# Reading a nanobody interface, change by change

The target is a Pedobacter protein containing a signal transduction histidine kinase dimerisation/phosphoacceptor domain.

Target sequence: MDRIEDRLLSMISHQVRRYLGNIKGIFIVIDASEPEEAAFAEMKGVLRESIECLEESIRRMEKELKDKIGAKN

The binder is a 126-residue nanobody, numbered sequentially along its chain.

Starting design: QVQLQESGGGLVQAGGSLRLSCAASGGITNFILMAWFRQAPGKAREFAAGISLDGSYTDYEDSVKGRFTISRDNAKNTMYLQMNSLKPEDTAVYYCAAGYNVDYELISEEPSYHYWGKGTQVTVSS

Modelled complex:
């Protein structure tokens, strides 16, 4: 039975899943497109944005966790 | 660049019907998920209805189930929201959203969507 650690891990996983699902979907659409090169060129921007949002989300979660751990001590 | 344009909003009496349309253009438009969100005055924007690319997955906010029907015509790159039995509580700006998220469980989440329309006003009078 996992408690607080499982809840925190679930929170992190859900925020990561949001942007990871976007990134995976963009590659699926590119792979299904003809020509792939043109689809990649068109979708590069939304792909970059999704990666940047994921990175920012991870930084925010890390800061929140560090702040809570620091306040706990 | 992908653009989403809503239409079909307006003023309608309670019990009436409206059909909203969202036309997509200007890029790759085979969105994995499309949805309608709505924002009532003074409230946060909330999910109303969503639909997957092939129409096999749909989801609705509880308050609109049975009254609203979402559909899409991929040949026209257009999504629709048929709104029946309208109530004053349905008064809101309705936003079209489109994205590529593969996780259908996240259909009601705003981060699942990359593109948003400017919104169309729906006003339901008693």
């Amino acid at each position: 039975m996992d408690r607080i650690e499982d809840r925190l891990l679930s929170m992190i996983s859900h925020q990561v899943r949001r942007y990871l699902g976007n990134i995976k979907g963009i590659f699926i659409v590119i792979d299904a497109s003809e020509p792939e090169e043109a689809a990649f060129a068109e979708m590069k921007g939304v792909l970059r944005e999704s990666i940047e949002c994921l990175e920012e989300s991870i930084r925010r979660m890390e800061k929140e966790l560090k702040d809570k751990i620091g306040a706990k001590n | 660049q992908v653009q989403l344009q809503e239409s079909g909003g307006g003023l309608v009496q309670a019990g009436g019907s409206l059909r909203l349309s969202c036309a997509a253009s200007g890029g790759i438009t085979n969105f994995i998920l499309m949805a309608w969100f709505r924002q009532a005055p003074g409230k946060a924007r909330e999910f109303a209805a969503g639909i997957s690319l092939d129409g096999s997955y749909t989801d609705y906010e509880d308050s609109v189930k049975g009254r609203f029907t979402i559909s899409r015509d991929n040949a026209k790159n257009t999504m629709y929201l048929q709104m029946n039995s309208l109530k004053p509580e349905d008064t809101a700006v309705y936003y079209c959203a489109a994205g590529y998220n593969v996780d259908y469980e996240l259909i009601s989440e705003e981060p699942s969507y990359h593109y948003w329309g400017k919104g169309t006003q729906v006003t339901v009078s008693s």

The site is largely helical. It offers the target's charged R17 and R18, polar N22, small G21 and G25, and a hydrophobic patch around I26, V29, M43 and V46. The binder approaches with its CDR1 and CDR3 loops. All structures and binding outcomes here are computed, and none has been measured.

## I28->D

Problem: Which direction does binding move with I28->D in CDR1?

Solution: Downward, by prediction. Isoleucine rests against target A39, E42 and M43, whereas the aspartate variant has no reliable pose. A negative charge probably suits neither the nonpolar surface nor the neighbouring glutamate.

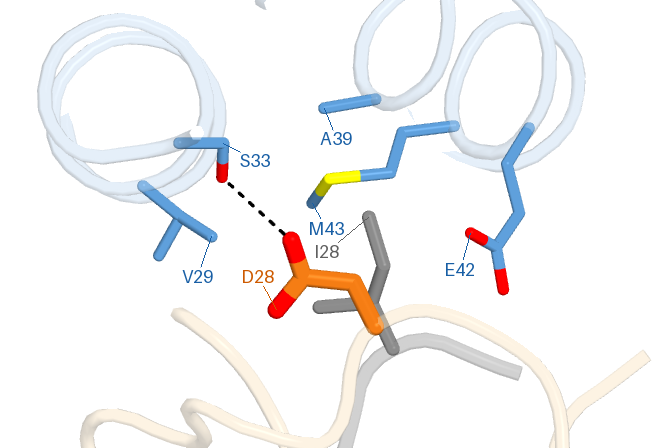
I28->D beside target A39, E42 and M43, with the old side chain gray, the new one orange and target residues blue. Dashes in these pictures mark polar contacts in a single prediction; a bond that most other predictions lack is treated as absent in the text.

## I28->V

Problem: Characterise the binding outcome of I28->V.

Solution: Essentially unchanged predicted binding. Valine keeps isoleucine's packing and its backbone hydrogen bond to target E42, although binder Y115 loses target V46. A smaller branched hydrophobe apparently suffices. The starting design remains the current lead.

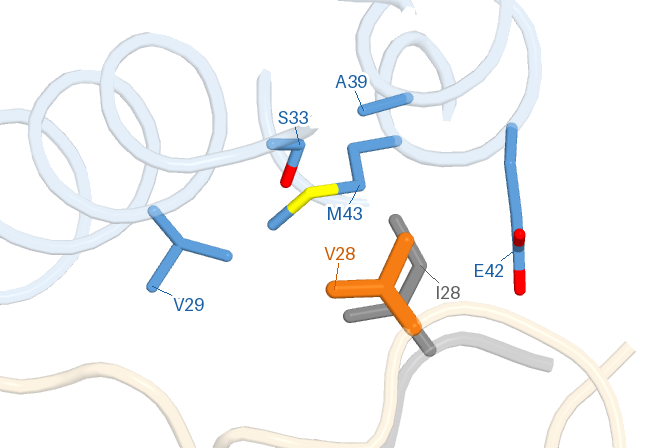
I28->V near target A39, E42 and M43.

## Y100->E

Problem: Does Y100->E in CDR3 reduce affinity?

Solution: Yes, predicted affinity falls sharply. Tyrosine covers target G25, I26, V29 and M43; with glutamate, no trustworthy pose emerges. Trading a ring for a charge on this nonpolar patch is the likely cost.

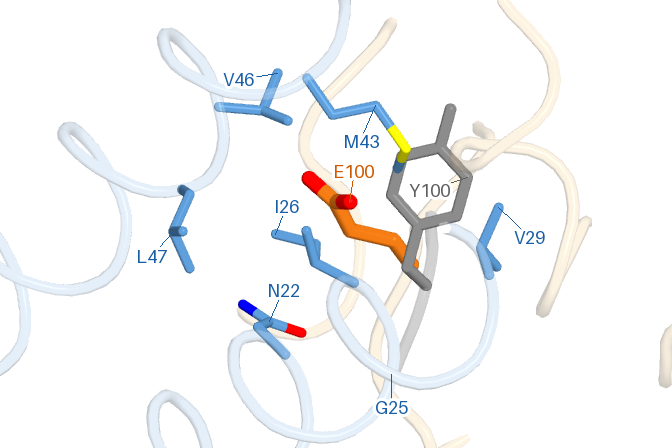
Y100->E, overlaid on the earlier design's pose, near target G25, I26, V29 and M43.

## I32->V

Problem: Should we expect I32->V in CDR1 to boost binding?

Solution: No, expect a decline. Isoleucine lies against target G25, and the valine variant cannot be placed confidently. Glycine has no side chain to offer, so the binder may need the extra reach.

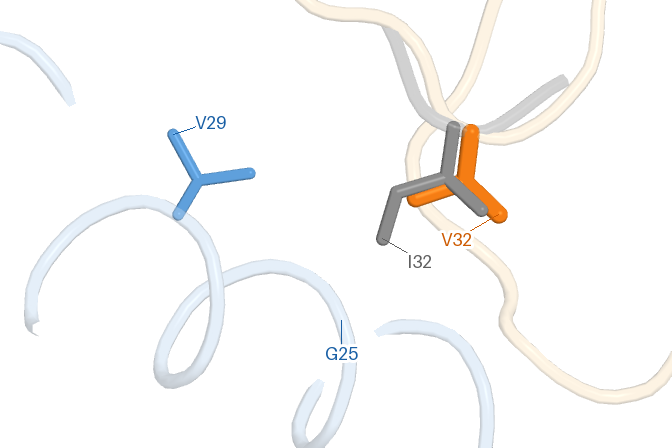
I32->V near target G25 and V29.

## G27->A

Problem: Which way does G27->A in CDR1 move binding?

Solution: Downward in the model. Glycine only grazes target E42, while alanine presses against it. However, binder I28 loses its backbone hydrogen bond to that glutamate, and binder P111 and Y115 lose target Y19 and V46, respectively. The added methyl may displace the loop.

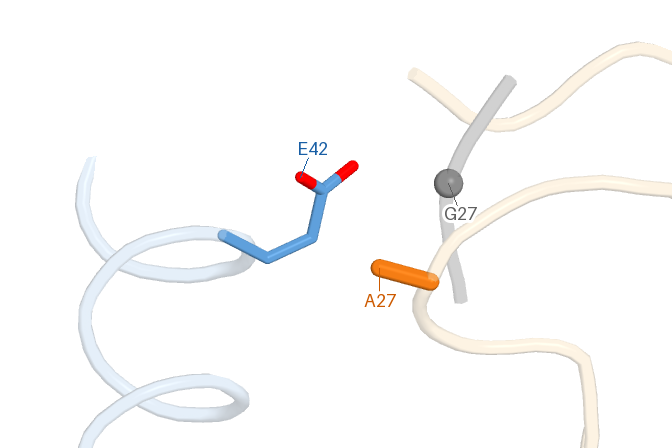
G27->A beside target E42.

## G27->H + H114->M

Problem: How would you characterise binding with G27->H + H114->M?

Solution: Impaired, as computed. Binder H27 hardly meets target E42, and binder I28 again loses its backbone hydrogen bond. In CDR3, methionine keeps target N22 and adds I26 and V46, but gives up histidine's hydrogen bond to target S50. Either change could be responsible.

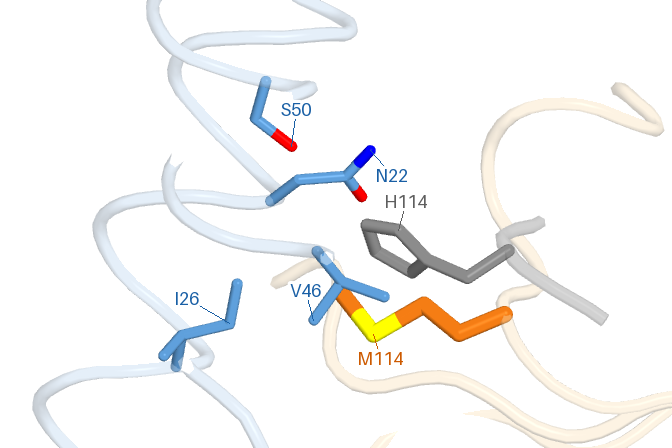
H114->M among target N22, I26, V46 and S50.

## Y100->F + E109->D

Problem: Does Y100->F + E109->D, both in CDR3, reduce affinity?

Solution: No, predicted affinity rises. Phenylalanine covers the same patch without a hydroxyl, and the shorter aspartate keeps the salt bridge to target R18. Binder P111 and Y115 lose some packing, so the contacts do not explain the gain, and neither change can claim it alone. Both enter the current lead.

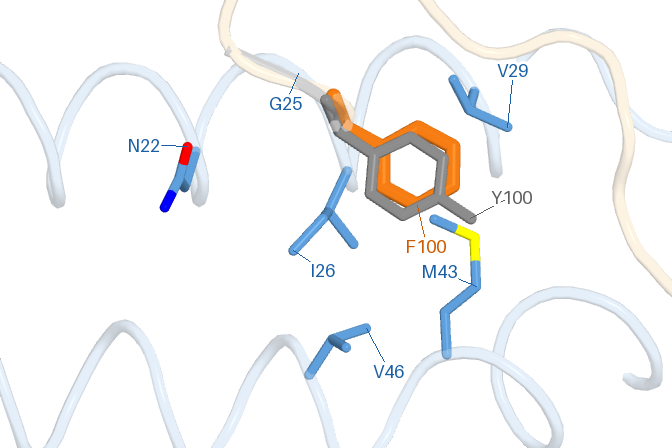
Y100->F near target G25, I26, V29 and M43.

## S112->L

Problem: Should we expect a boost from S112->L in CDR3?

Solution: No, expect little change. Both side chains merely brush target N22, so the added bulk seems to find no use. Binder P111 loses its backbone hydrogen bond to that asparagine. Serine stays.

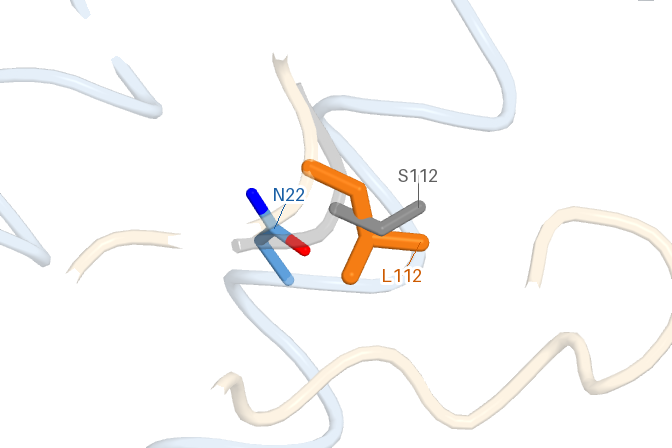
S112->L beside target N22.

## I32->Y + N101->L

Problem: Where does binding go with I32->Y + N101->L?

Solution: Steeply downward, by prediction. Binder I32 packs against target G25 and V29, but tyrosine finds no lasting contact. In CDR3, leucine touches target R18 and G21 yet cannot reproduce asparagine's hydrogen bonds to target N22 and the R18 backbone. Binder P111 also loses its bond to target N22. Both changes plausibly contribute.

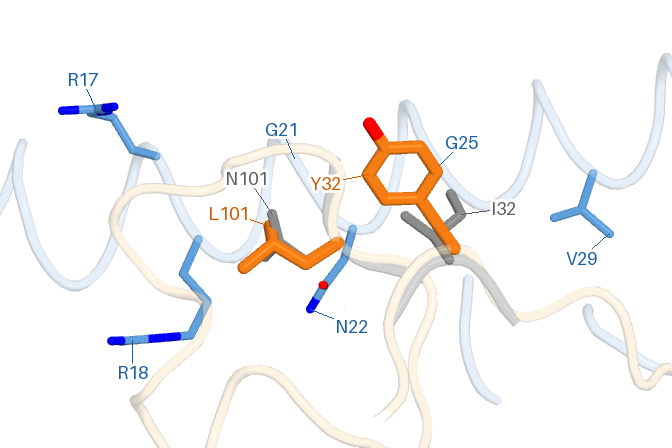
I32->Y + N101->L near target R18, G21, N22, G25 and V29.

## L106->F

Problem: Characterise the outcome of L106->F in CDR3.

Solution: Improved predicted binding. Phenylalanine retains leucine's packing against target R17 and R18 and also reaches H14. A flat ring may lie well along arginine side chains. This variant becomes the current lead.

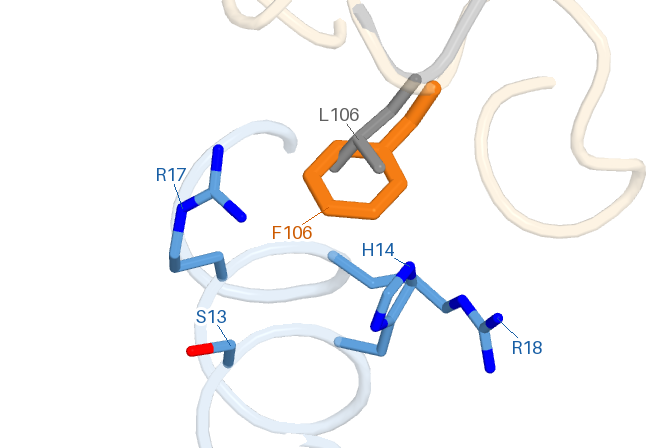
L106->F near target H14, R17 and R18.

## F106->W + Y115->D

Problem: Does F106->W + Y115->D lower affinity?

Solution: Yes, modelled affinity decreases. Tryptophan keeps target H14 and R18 and gains S13, but leaves R17. Also in CDR3, aspartate loses tyrosine's faint contact with target E42 and V46. An oversized ring or charge repulsion could be responsible; this variant cannot separate them.

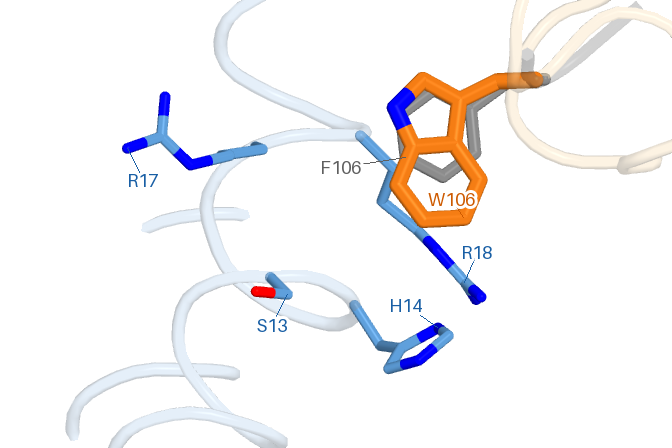
F106->W near target S13, H14, R17 and R18.

## F100->H

Problem: Should we expect F100->H to boost binding?

Solution: Yes, a boost is predicted. The smaller, more polar ring keeps target I26, V29 and M43 and lets go of G25. It may fit better, though no new contact accounts for the gain. Histidine joins the current lead.

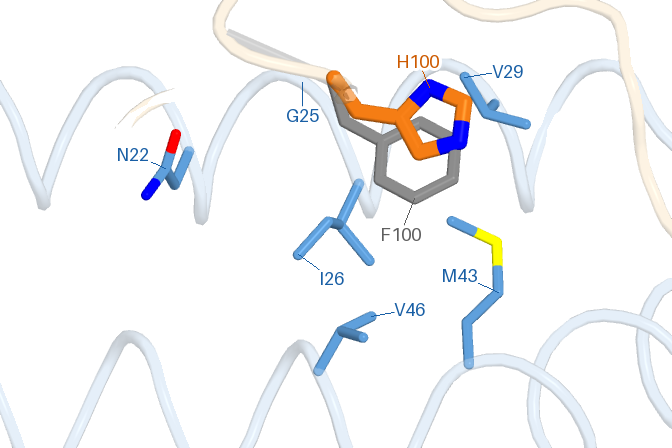
F100->H near target G25, I26, V29 and M43.

## I28->H

Problem: Which direction does binding take with I28->H?

Solution: Downward, as modelled. Histidine preserves isoleucine's contacts and adds a hydrogen bond to target E42, but binder H100 loses target M43. That bond apparently does not repay replacing a branched hydrophobe with a polar ring.

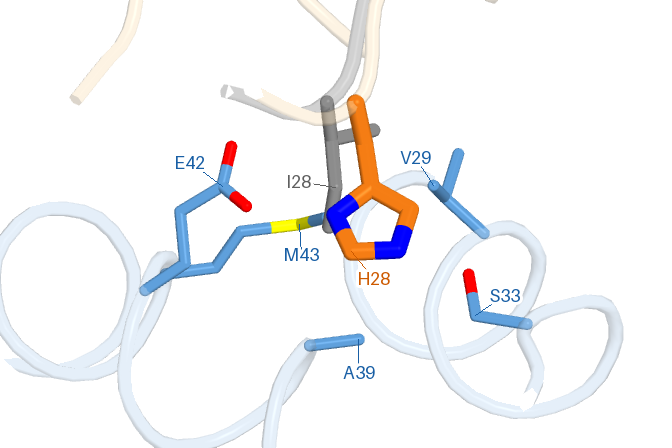
I28->H beside target A39, E42 and M43.

## H100->F + S112->A

Problem: Characterise binding with H100->F + S112->A.

Solution: Impaired predicted binding. Phenylalanine regains target G25, alanine skims target N22 as serine does, and binder H114 gains a hydrogen bond to that asparagine. The decline agrees with the earlier preference for histidine at 100, although alanine's share is untested.

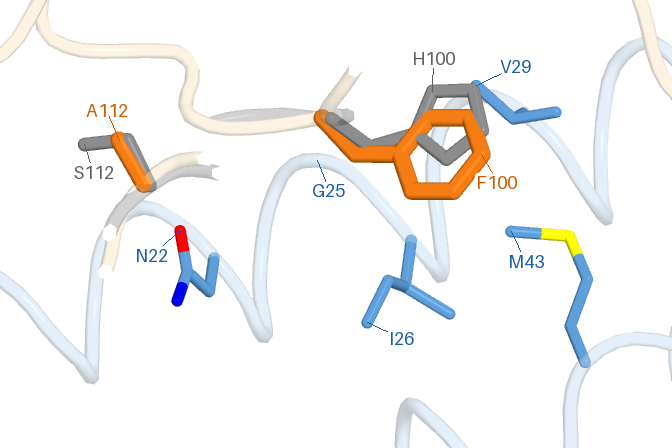
H100->F + S112->A near target N22, G25, I26, V29 and M43.

## N30->R

Problem: Does N30->R in CDR1 reduce affinity?

Solution: No, computed affinity seems steady. Asparagine scarcely touches target V29, and arginine makes no persistent contact, while binder I28 picks up that valine. Position 30 appears peripheral, and asparagine stays.

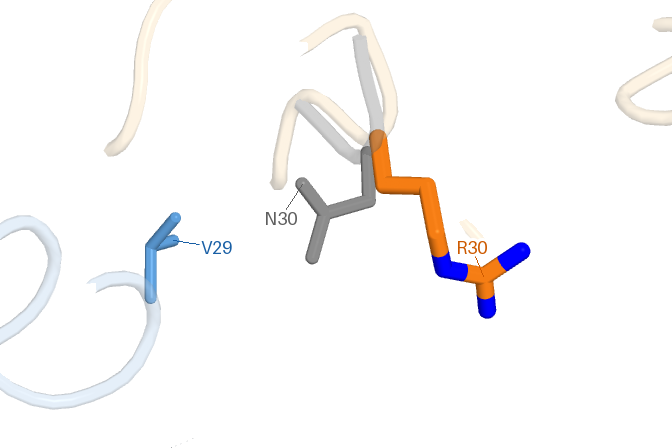
N30->R near target V29.

## N30->R + P111->K

Problem: Should we expect a boost from N30->R + P111->K?

Solution: No, expect about the same binding. Arginine grazes target V29, which binder I28 again picks up. In CDR3, lysine keeps proline's packing on target R18 and Y19 and its backbone hydrogen bond to N22, probably because neither requires proline's ring. The current lead stands.

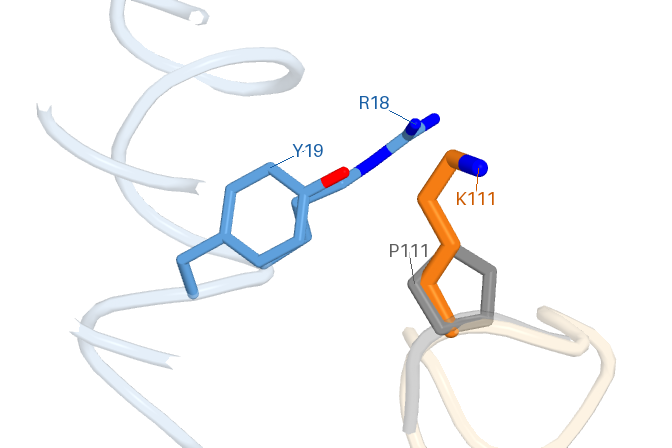
P111->K beside target R18 and Y19.

## The resulting design

The best design carries Y100->H + L106->F + E109->D. Its predicted binding is far better than the starting design's, with moderate confidence in the modelled interface.

Final sequence: QVQLQESGGGLVQAGGSLRLSCAASGGITNFILMAWFRQAPGKAREFAAGISLDGSYTDYEDSVKGRFTISRDNAKNTMYLQMNSLKPEDTAVYYCAAGHNVDYEFISDEPSYHYWGKGTQVTVSS

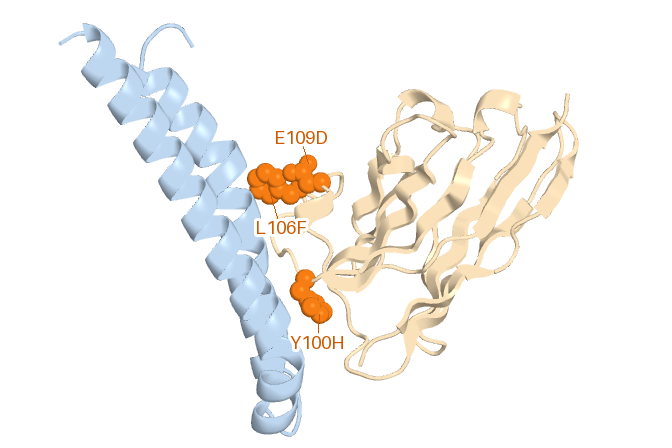
The final complex, with the target pale blue, the binder pale orange and side chains that differ from the start as orange spheres.

## What this target wants

On the target's hydrophobic patch, the predictions favor a ring at binder position 100, with histidine the best tried. They favor isoleucine or valine at 28, isoleucine at 32, and glycine at 27, which seems to preserve the neighbouring backbone hydrogen bond.

Around target R17 and R18, they favor phenylalanine at binder position 106. The best model also keeps salt bridges from binder D103 and E105 to target R17, and from binder D109 to target R18. Binder N101 and the backbones of V102 and P111 hydrogen-bond to the target's R18 to N22 stretch, while binder H114 and Y115 lie against target V46. Several of these roles rest on modelled contacts alone.

The predictions argue against acidic residues at binder positions 28 and 100, histidine at 28, shortening I32, and any of the paired changes that fared worse. Changes at 30, 111 and 112 offer no predicted gain. An extra contact is no guarantee of better predicted binding, so check what its neighbours give up.